The target was a mitomycin resistance protein from Cyanophyceae: MQKPLNEVKKLEDLPNIGKAISADLRSIGIDSPNQLKLREPLDIFNELASVMWHRHDPCLLDSLISAKRFLNGEAAQPWWHYTDERRILLKSYAKEKRNIEI

The starting binder was an antibody Fv, numbered here sequentially along each chain: VH: EVQLQQPGPVLVKPGPSVKISCKASGFTFTSYSMHWVKQSHGKSLEWIGLVSPGLGMTYYNQQFKGKATLTVDTSSSTAYMDLNSLTSEDSAVYYCTRVDLIDDLLDVWGTGTTVTVSS VL: QIVLTQSPALMAASPGEKVTITCSVSSSVETDSLHWYQQKSETSPKPWIYGASNLVSGVPVRFSGSGSGTSYSLTISSMEAEDAATYYCQQGSGGPVTFGGGTKLEIK

Here is the predicted structure of the unmutated complex.
Amino acid sequence: MQKPLNEVKKLEDLPNIGKAISADLRSIGIDSPNQLKLREPLDIFNELASVMWHRHDPCLLDSLISAKRFLNGEAAQPWWHYTDERRILLKSYAKEKRNIEI
Amino acid sequence: EVQLQQPGPVLVKPGPSVKISCKASGFTFTSYSMHWVKQSHGKSLEWIGLVSPGLGMTYYNQQFKGKATLTVDTSSSTAYMDLNSLTSEDSAVYYCTRVDLIDDLLDVWGTGTTVTVSS
Amino acid sequence: QIVLTQSPALMAASPGEKVTITCSVSSSVETDSLHWYQQKSETSPKPWIYGASNLVSGVPVRFSGSGSGTSYSLTISSMEAEDAATYYCQQGSGGPVTFGGGTKLEIK
């Protein structure tokens, strides 16, 4: 059962954020929901990829998108709801990065 | 070099369960999600669900909830699928497969395990 | 649940013929999530075309894919004997992964 936004105190209270993801977030200095809210999901994902083994797992980025949107007031949804958004985000990022490297 | 190795054919009776392994090699097991697919009569493909070894997350096709259980052993880089309460309708070839992050392509397929349920 | 309907279910083509296989989707999907697989007898499916139109590395250039929304196709510009196989479309937009019923392509 998902806690309402005003009852969220720790990372694990967020939708789709369990022990593994919260430990990952803390390993890069994200210790609270407020700190998570200030970060872009793709930036978090890329930072974790540089220090962790999850960089190819699409479920991680889906979960980060879900948590961020919930913190911004949207209803909690299962992580797989965000798969299409994640695909678009990753393809836009890869295209932008290639265009910058001239 | 990237491989997903599954056991050869198994013959089982109706009623009990069977557990099928999927041994990964040539890549970091905890960095990808693993999917399972059923192929009946060598034609129909049905998605069973996925497991994320690194995150401990699962997502099941509604049709397979209660029928299939997906687990992993990260120390041996092995994914497992347990099928319970076997009937003849469970007779099929079962594949594990790896997904490509950017395209969600099922880019590496296991060797397949033929399960035959016969009385 | 999104249903993929492939047509035809079975066809044969002579060497050199143009082959077109279609995949109709019950509701619009992201083009990037529509994929094609080739499966030969007694083997696992192989990725073949991804994101509707991109050839997997090693796939002959005589293959192409097109489409968007609810209508997709795989085309072989000139049939070769090695192209005889069953082809499946697959989508993963917004829910469970689903596959088409397959198109078995035989060589005449």

The site joined a target loop, His54 to Asp57, to helical surfaces bearing Phe45, Pro58, Trp79, Trp80 and Leu90, with Asp84, Arg86, Arg87 and Lys91 supplying charge. The heavy chain covered the loop and hydrophobic patches, and both chains met the charged helix. All structures were computed, and every effect on binding reflects a prediction model's assessment of the interface rather than a measurement.

The first design changed heavy-chain Tyr32 to Lys and Asp104 to Glu, and predicted affinity decreased. Tyr32 had rested on the target's His56, while Asp104 formed salt bridges with its Arg86 and Arg87. Losing the ring or lengthening the acid could have mattered, but the complex was too uncertain to tell.

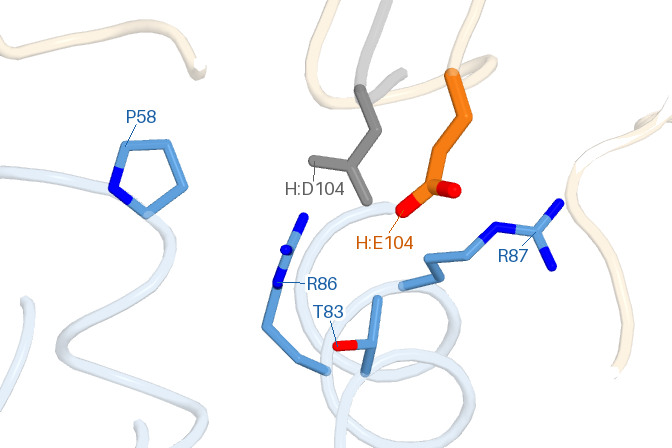
Heavy-chain Asp104 to Glu near target Arg86 and Arg87, with the old side chain gray, the new one orange and the target blue. Dashes in these pictures mark polar contacts in a single prediction; some don't hold up in repeat predictions, and the text doesn't count them.

Changing heavy-chain Ser31 and Tyr32 both to Asn left predicted affinity about the same. Asn31 kept a backbone hydrogen bond to target Asp57 and lay against His54, but both positions lost target His56. Those contacts seemed dispensable, and the starting sequence remained the parent.

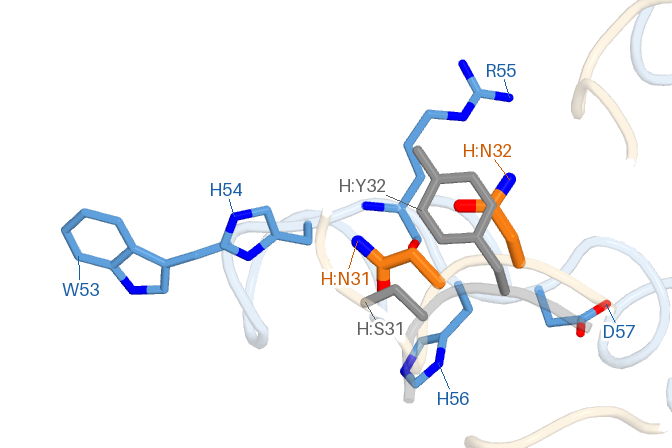
Heavy-chain Ser31 and Tyr32 to Asn beside target residues Trp53 to Asp57.

Heavy-chain Ser31 to Leu, Ser33 to Asp and Leu101 to Tyr, with light-chain Gly94 to Ser, gave a poorer predicted binder. No reliable arrangement emerged. Leu31 removed a hydrogen-bonding hydroxyl, and Asp33 put an acid near the target's Asp57, either of which might have contributed.

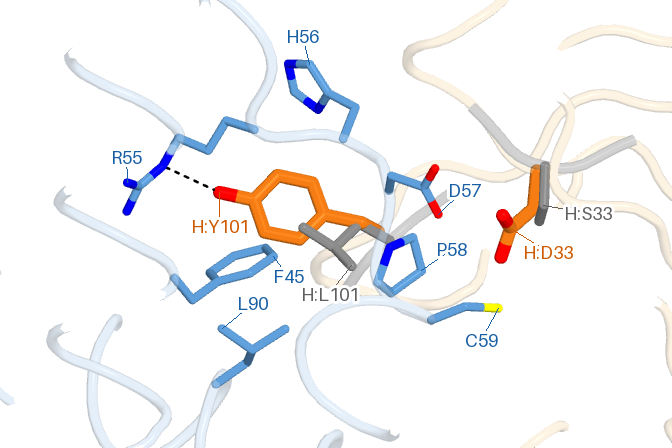
Heavy-chain Leu101 to Tyr and Ser33 to Asp around target Phe45, Asp57, Pro58 and Leu90.

The next design combined heavy-chain Tyr59 to Arg and Ile102 to Leu with light-chain Gly92 to Tyr and Gly94 to Arg. Predicted affinity increased greatly, and this became the parent sequence. Heavy-chain Arg59 lay against target Trp79 and Trp80 as the tyrosine had, an aromatic setting that can suit a flat, positive guanidinium group. Heavy-chain Leu102 met target Leu90 instead of Lys91, a natural hydrophobic pairing. Light-chain Tyr92 kept the backbone bond to target Arg87, whereas Arg94 only grazed target Asp84.

Elsewhere, heavy-chain Ser33 gained backbone and side-chain hydrogen bonds to target Asp57, while some packing on target Phe45, His56 and Pro58 disappeared. The interface had apparently resettled, and no single substitution could be credited.

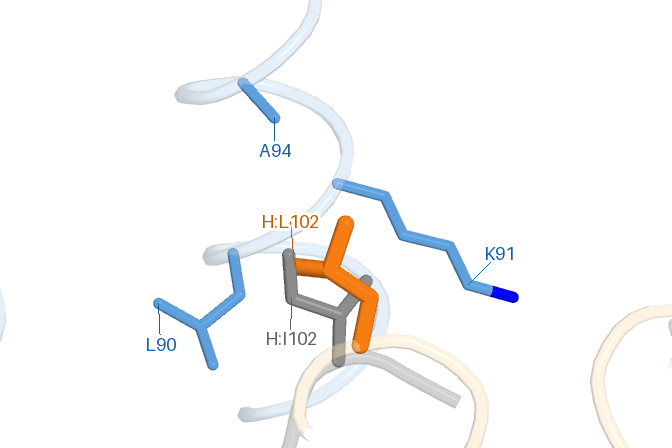
Heavy-chain Ile102 to Leu beside target Leu90, Lys91 and Ala94.

Heavy-chain Ser33 to Ile with Leu101 to Trp was predicted to weaken binding sharply. The parent's Ser33 bonded to target Asp57, and its Leu101 touched target Pro58. One substitution removed a hydroxyl and the other added bulk, but without a dependable model their effects could not be separated.

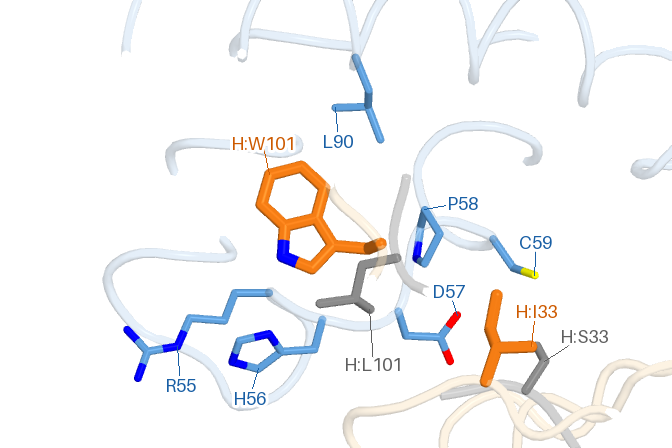
Heavy-chain Leu101 to Trp and Ser33 to Ile near target Asp57, Pro58 and Leu90.

With heavy-chain Tyr32 to Leu, Ser33 to Glu and Asp104 to Val, plus light-chain Tyr92 to Arg, predicted affinity was much lower. The binder could not be placed with confidence. Plausibly, Glu33 repelled the target's Asp57, while Val104 left the target's Arg86 and Arg87 without their acidic partner.

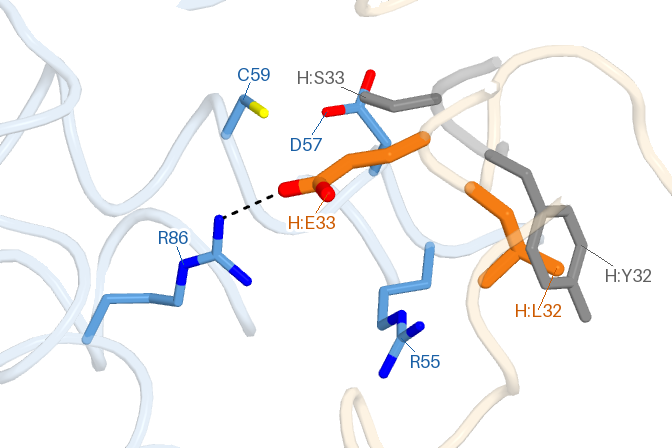
Heavy-chain Ser33 to Glu and Tyr32 to Leu near target Arg55, Asp57 and Cys59.

Pairing heavy-chain Ser33 to Ile with light-chain Glu30 to Leu produced a large predicted loss. Ile33 pressed against target Asp57, Pro58 and Cys59 but made neither of the serine's hydrogen bonds. Light-chain Leu30 reached target Ile88, where the glutamate had only brushed Asp84. Covering a carboxylate with hydrocarbon seemed the likelier cost.

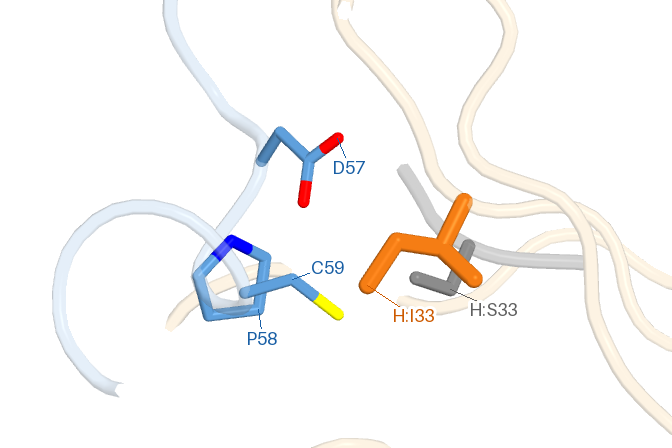
Heavy-chain Ser33 to Ile against target Asp57, Pro58 and Cys59.

Heavy-chain Thr28 to Ser, Ser31 to Asn and Met57 to Arg, together with light-chain Arg94 to Phe, made a far poorer predicted binder. In the parent, Ser31 bonded to the backbone of target Arg55 and Met57 leaned on target Trp79; the other two contributed little contact. The new complex was too poorly defined to identify a cause.

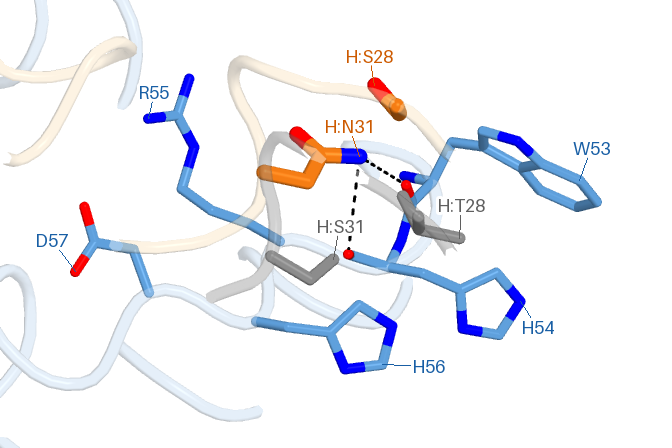
Heavy-chain Ser31 to Asn and Thr28 to Ser by target residues Trp53 to Asp57.

Another design took heavy-chain Ser31 to Asn, Leu50 to Met and Leu55 to Met, and light-chain Ser93 to Asp. Predicted affinity decreased steeply, with no trustworthy structure. The leucines had covered target Trp79, Cys59 and Leu60. Ser93 had hydrogen-bonded to target Asp84, so an acid there may have turned attraction into repulsion.

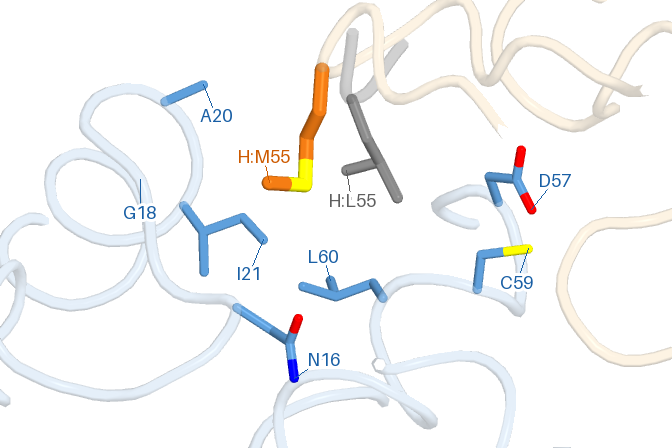
Heavy-chain Leu55 to Met, overlaid on the earlier design's pose, near target Asp57, Cys59 and Leu60.

Heavy-chain Leu101 to Trp with light-chain Glu30 to Leu was predicted to strengthen binding, and both were carried into the new parent sequence. Where Leu101 had touched only target Pro58, the indole spanned target Phe45, Arg55, Pro58 and Leu90 and hydrogen-bonded to the His56 backbone, apparently filling that pocket better. Leu30 packed against target Asp84, removing an acid from beside another acid, and light-chain Ser33 gained a hydrogen bond to target Arg87. Each substitution had earlier accompanied heavy-chain Ile33, which now looked the probable cause of both those predicted losses.

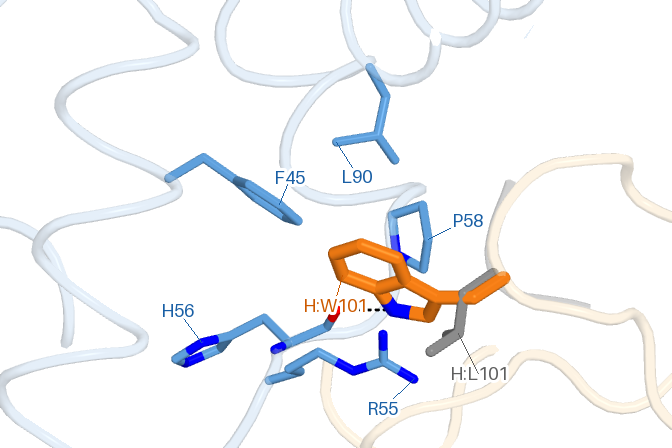
Heavy-chain Leu101 to Trp among target Phe45, Arg55, His56, Pro58 and Leu90.

When heavy-chain Ser33 went to Ala and Ser52 to Gly, predicted affinity was far lower. Both hydroxyls had bonded to target Asp57. Although the resulting pose was unreliable, neither replacement added bulk, which suggested that the hydrogen bonds themselves mattered.

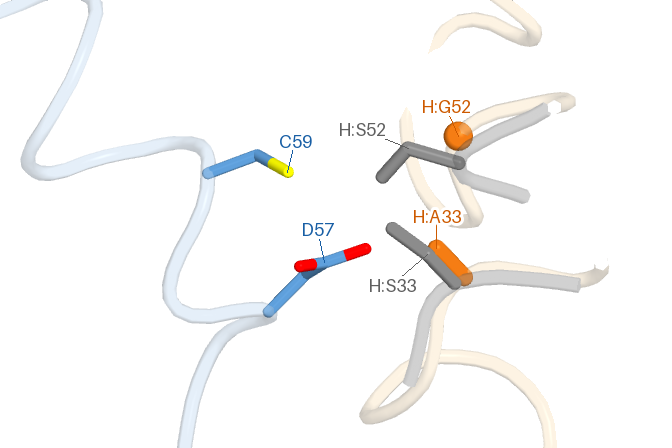
Heavy-chain Ser33 to Ala and Ser52 to Gly, overlaid on the earlier design's pose, beside target Asp57 and Cys59.

Heavy-chain Arg59 to Pro and Asp104 to Ser brought a large predicted loss and no well-defined complex. Proline may have distorted the strand facing target Trp79 and Trp80, and serine could not replace the salt bridges to target Arg86 and Arg87.

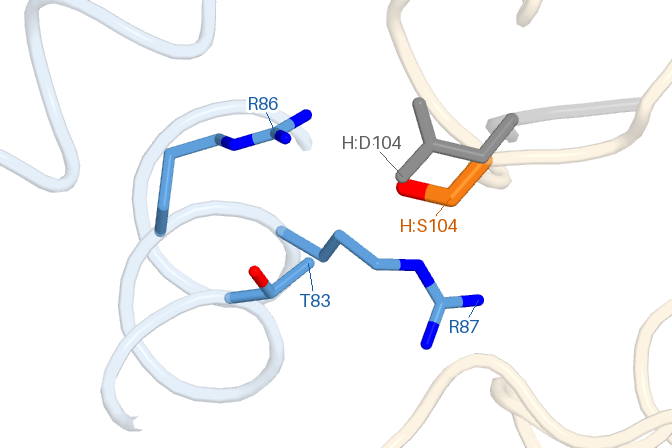
Heavy-chain Asp104 to Ser near target Thr83, Arg86 and Arg87.

After heavy-chain Trp101 to Glu and Leu106 to Phe, predicted affinity decreased. Glu101 formed a salt bridge with target Arg55 but gave up target Phe45, Pro58, Leu90 and the His56 backbone. Position 106 made no consistent contact either way, so one ion pair was probably a poor exchange for a filled hydrophobic pocket.

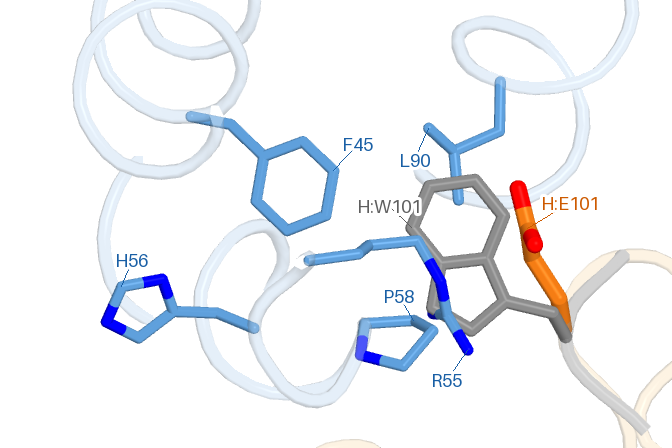
Heavy-chain Trp101 to Glu among target Phe45, Arg55, Pro58 and Leu90.

Heavy-chain Leu102 to Ile, with light-chain Leu30 to Val, Asp32 to Glu and Ser93 to Gly, was predicted to weaken binding greatly. The isoleucine retained the leucine's contacts, so suspicion fell on the light chain. There, Val30 and Gly93 both lost target Asp84, Glu32 touched target Lys91 without the aspartate's salt bridge, and Ser33 lost its bond to target Arg87. A new backbone bond from Gly93 to that arginine apparently did not compensate.

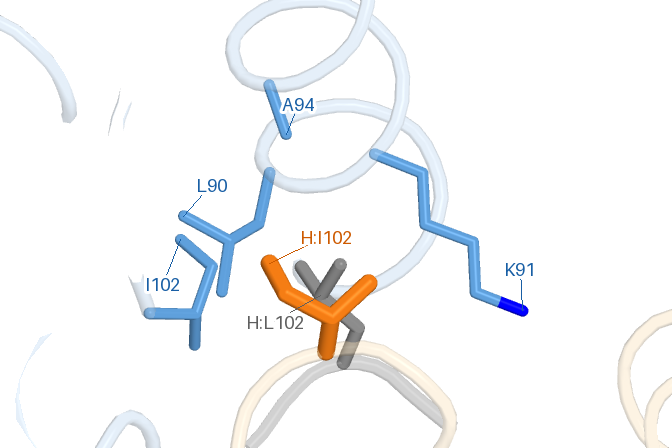
Heavy-chain Leu102 to Ile beside the target's Leu90, Lys91, Ala94 and Ile102.

Substituting heavy-chain Ser52 to Gln and Asp104 to Ser, along with light-chain Leu30 and Tyr92 both to Phe, left predicted affinity much lower. The binder's placement was uncertain, but the heavy-chain changes altered a partner of target Asp57 and removed the charge facing target Arg86 and Arg87, putting two polar anchors at risk.

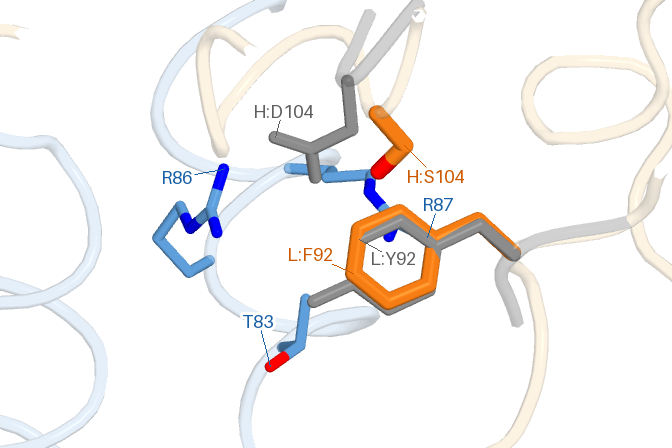
Heavy-chain Asp104 to Ser and light-chain Tyr92 to Phe, overlaid on the earlier design's pose, near target Arg86 and Arg87.

Heavy-chain Trp101 to Leu and Leu102 to Glu yielded a poorer predicted binder. Leu101 reached only target Arg55 and Pro58. Glu102 traded packing on target Leu90, Lys91 and Ala94 for a backbone bond to Lys91, which lost its salt bridge with light-chain Asp32. Reduced hydrophobic burial was a plausible explanation.

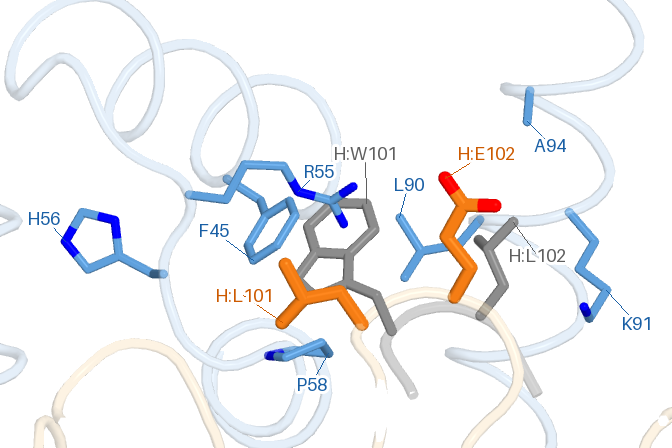
Heavy-chain Trp101 to Leu and Leu102 to Glu near target Phe45, Pro58, Leu90 and Lys91.

With heavy-chain Leu50 to Asn, Arg59 to Ala, Leu102 to Pro and Asp104 to Glu, predicted affinity decreased sharply. Ala59 still touched both target tryptophans, but Asn50 scarcely reached Trp79. Pro102 lost target Leu90, and Glu104 kept a salt bridge only to target Arg86. Heavy-chain Ser33 also lost its side-chain bond to target Asp57. New contacts with target Arg55 apparently could not offset these scattered losses.

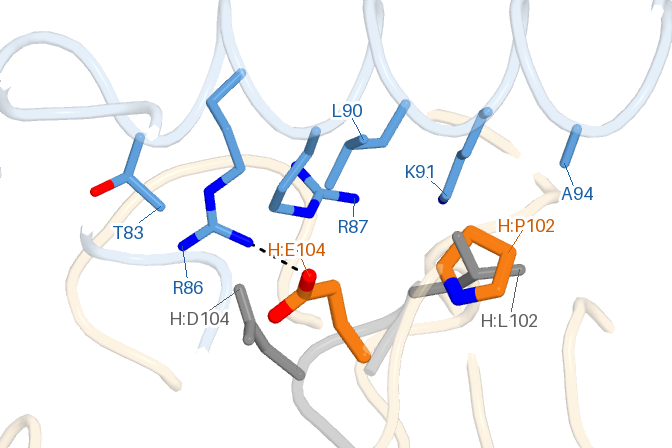
Heavy-chain Leu102 to Pro and Asp104 to Glu along target Arg86, Arg87, Leu90 and Lys91.

The best design carried heavy-chain Arg59, Trp101 and Leu102 with light-chain Leu30, Tyr92 and Arg94. Its predicted affinity was far higher than the start's, although the modelled interface was only moderately confident.

Its sequence was: VH: EVQLQQPGPVLVKPGPSVKISCKASGFTFTSYSMHWVKQSHGKSLEWIGLVSPGLGMTRYNQQFKGKATLTVDTSSSTAYMDLNSLTSEDSAVYYCTRVDWLDDLLDVWGTGTTVTVSS VL: QIVLTQSPALMAASPGEKVTITCSVSSSVLTDSLHWYQQKSETSPKPWIYGASNLVSGVPVRFSGSGSGTSYSLTISSMEAEDAATYYCQQYSRGPVTFGGGTKLEIK

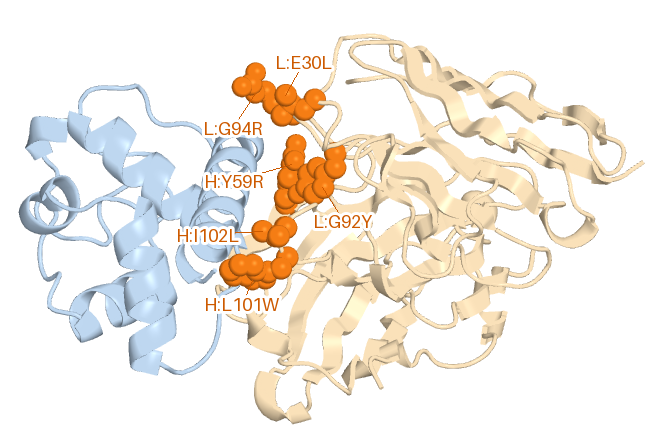
The whole final complex, with the target pale blue, the binder pale orange and side chains differing from the start as orange spheres.

With substitutions always tested in groups, the preferences remained inferences. The predictions favored small hydroxyl side chains at heavy-chain 33 and 52 for target Asp57, and aspartate at heavy-chain 104 for target Arg86 and Arg87. They favored tryptophan at heavy-chain 101 in the target's Phe45, Pro58 and Leu90 pocket, an aliphatic neighbor at 102, and heavy-chain Leu50, Met57 and Arg59 around target Trp79. Aspartates at heavy-chain 103 and light-chain 32 met target Lys91, while light-chain Leu30 and Ser93 suited target Asp84. They argued against acids facing the target's Asp57 or Asp84, removing the hydroxyls around Asp57, lengthening or neutralizing heavy-chain Asp104, and trading hydrophobic packing at heavy-chain 101 and 102 for charge.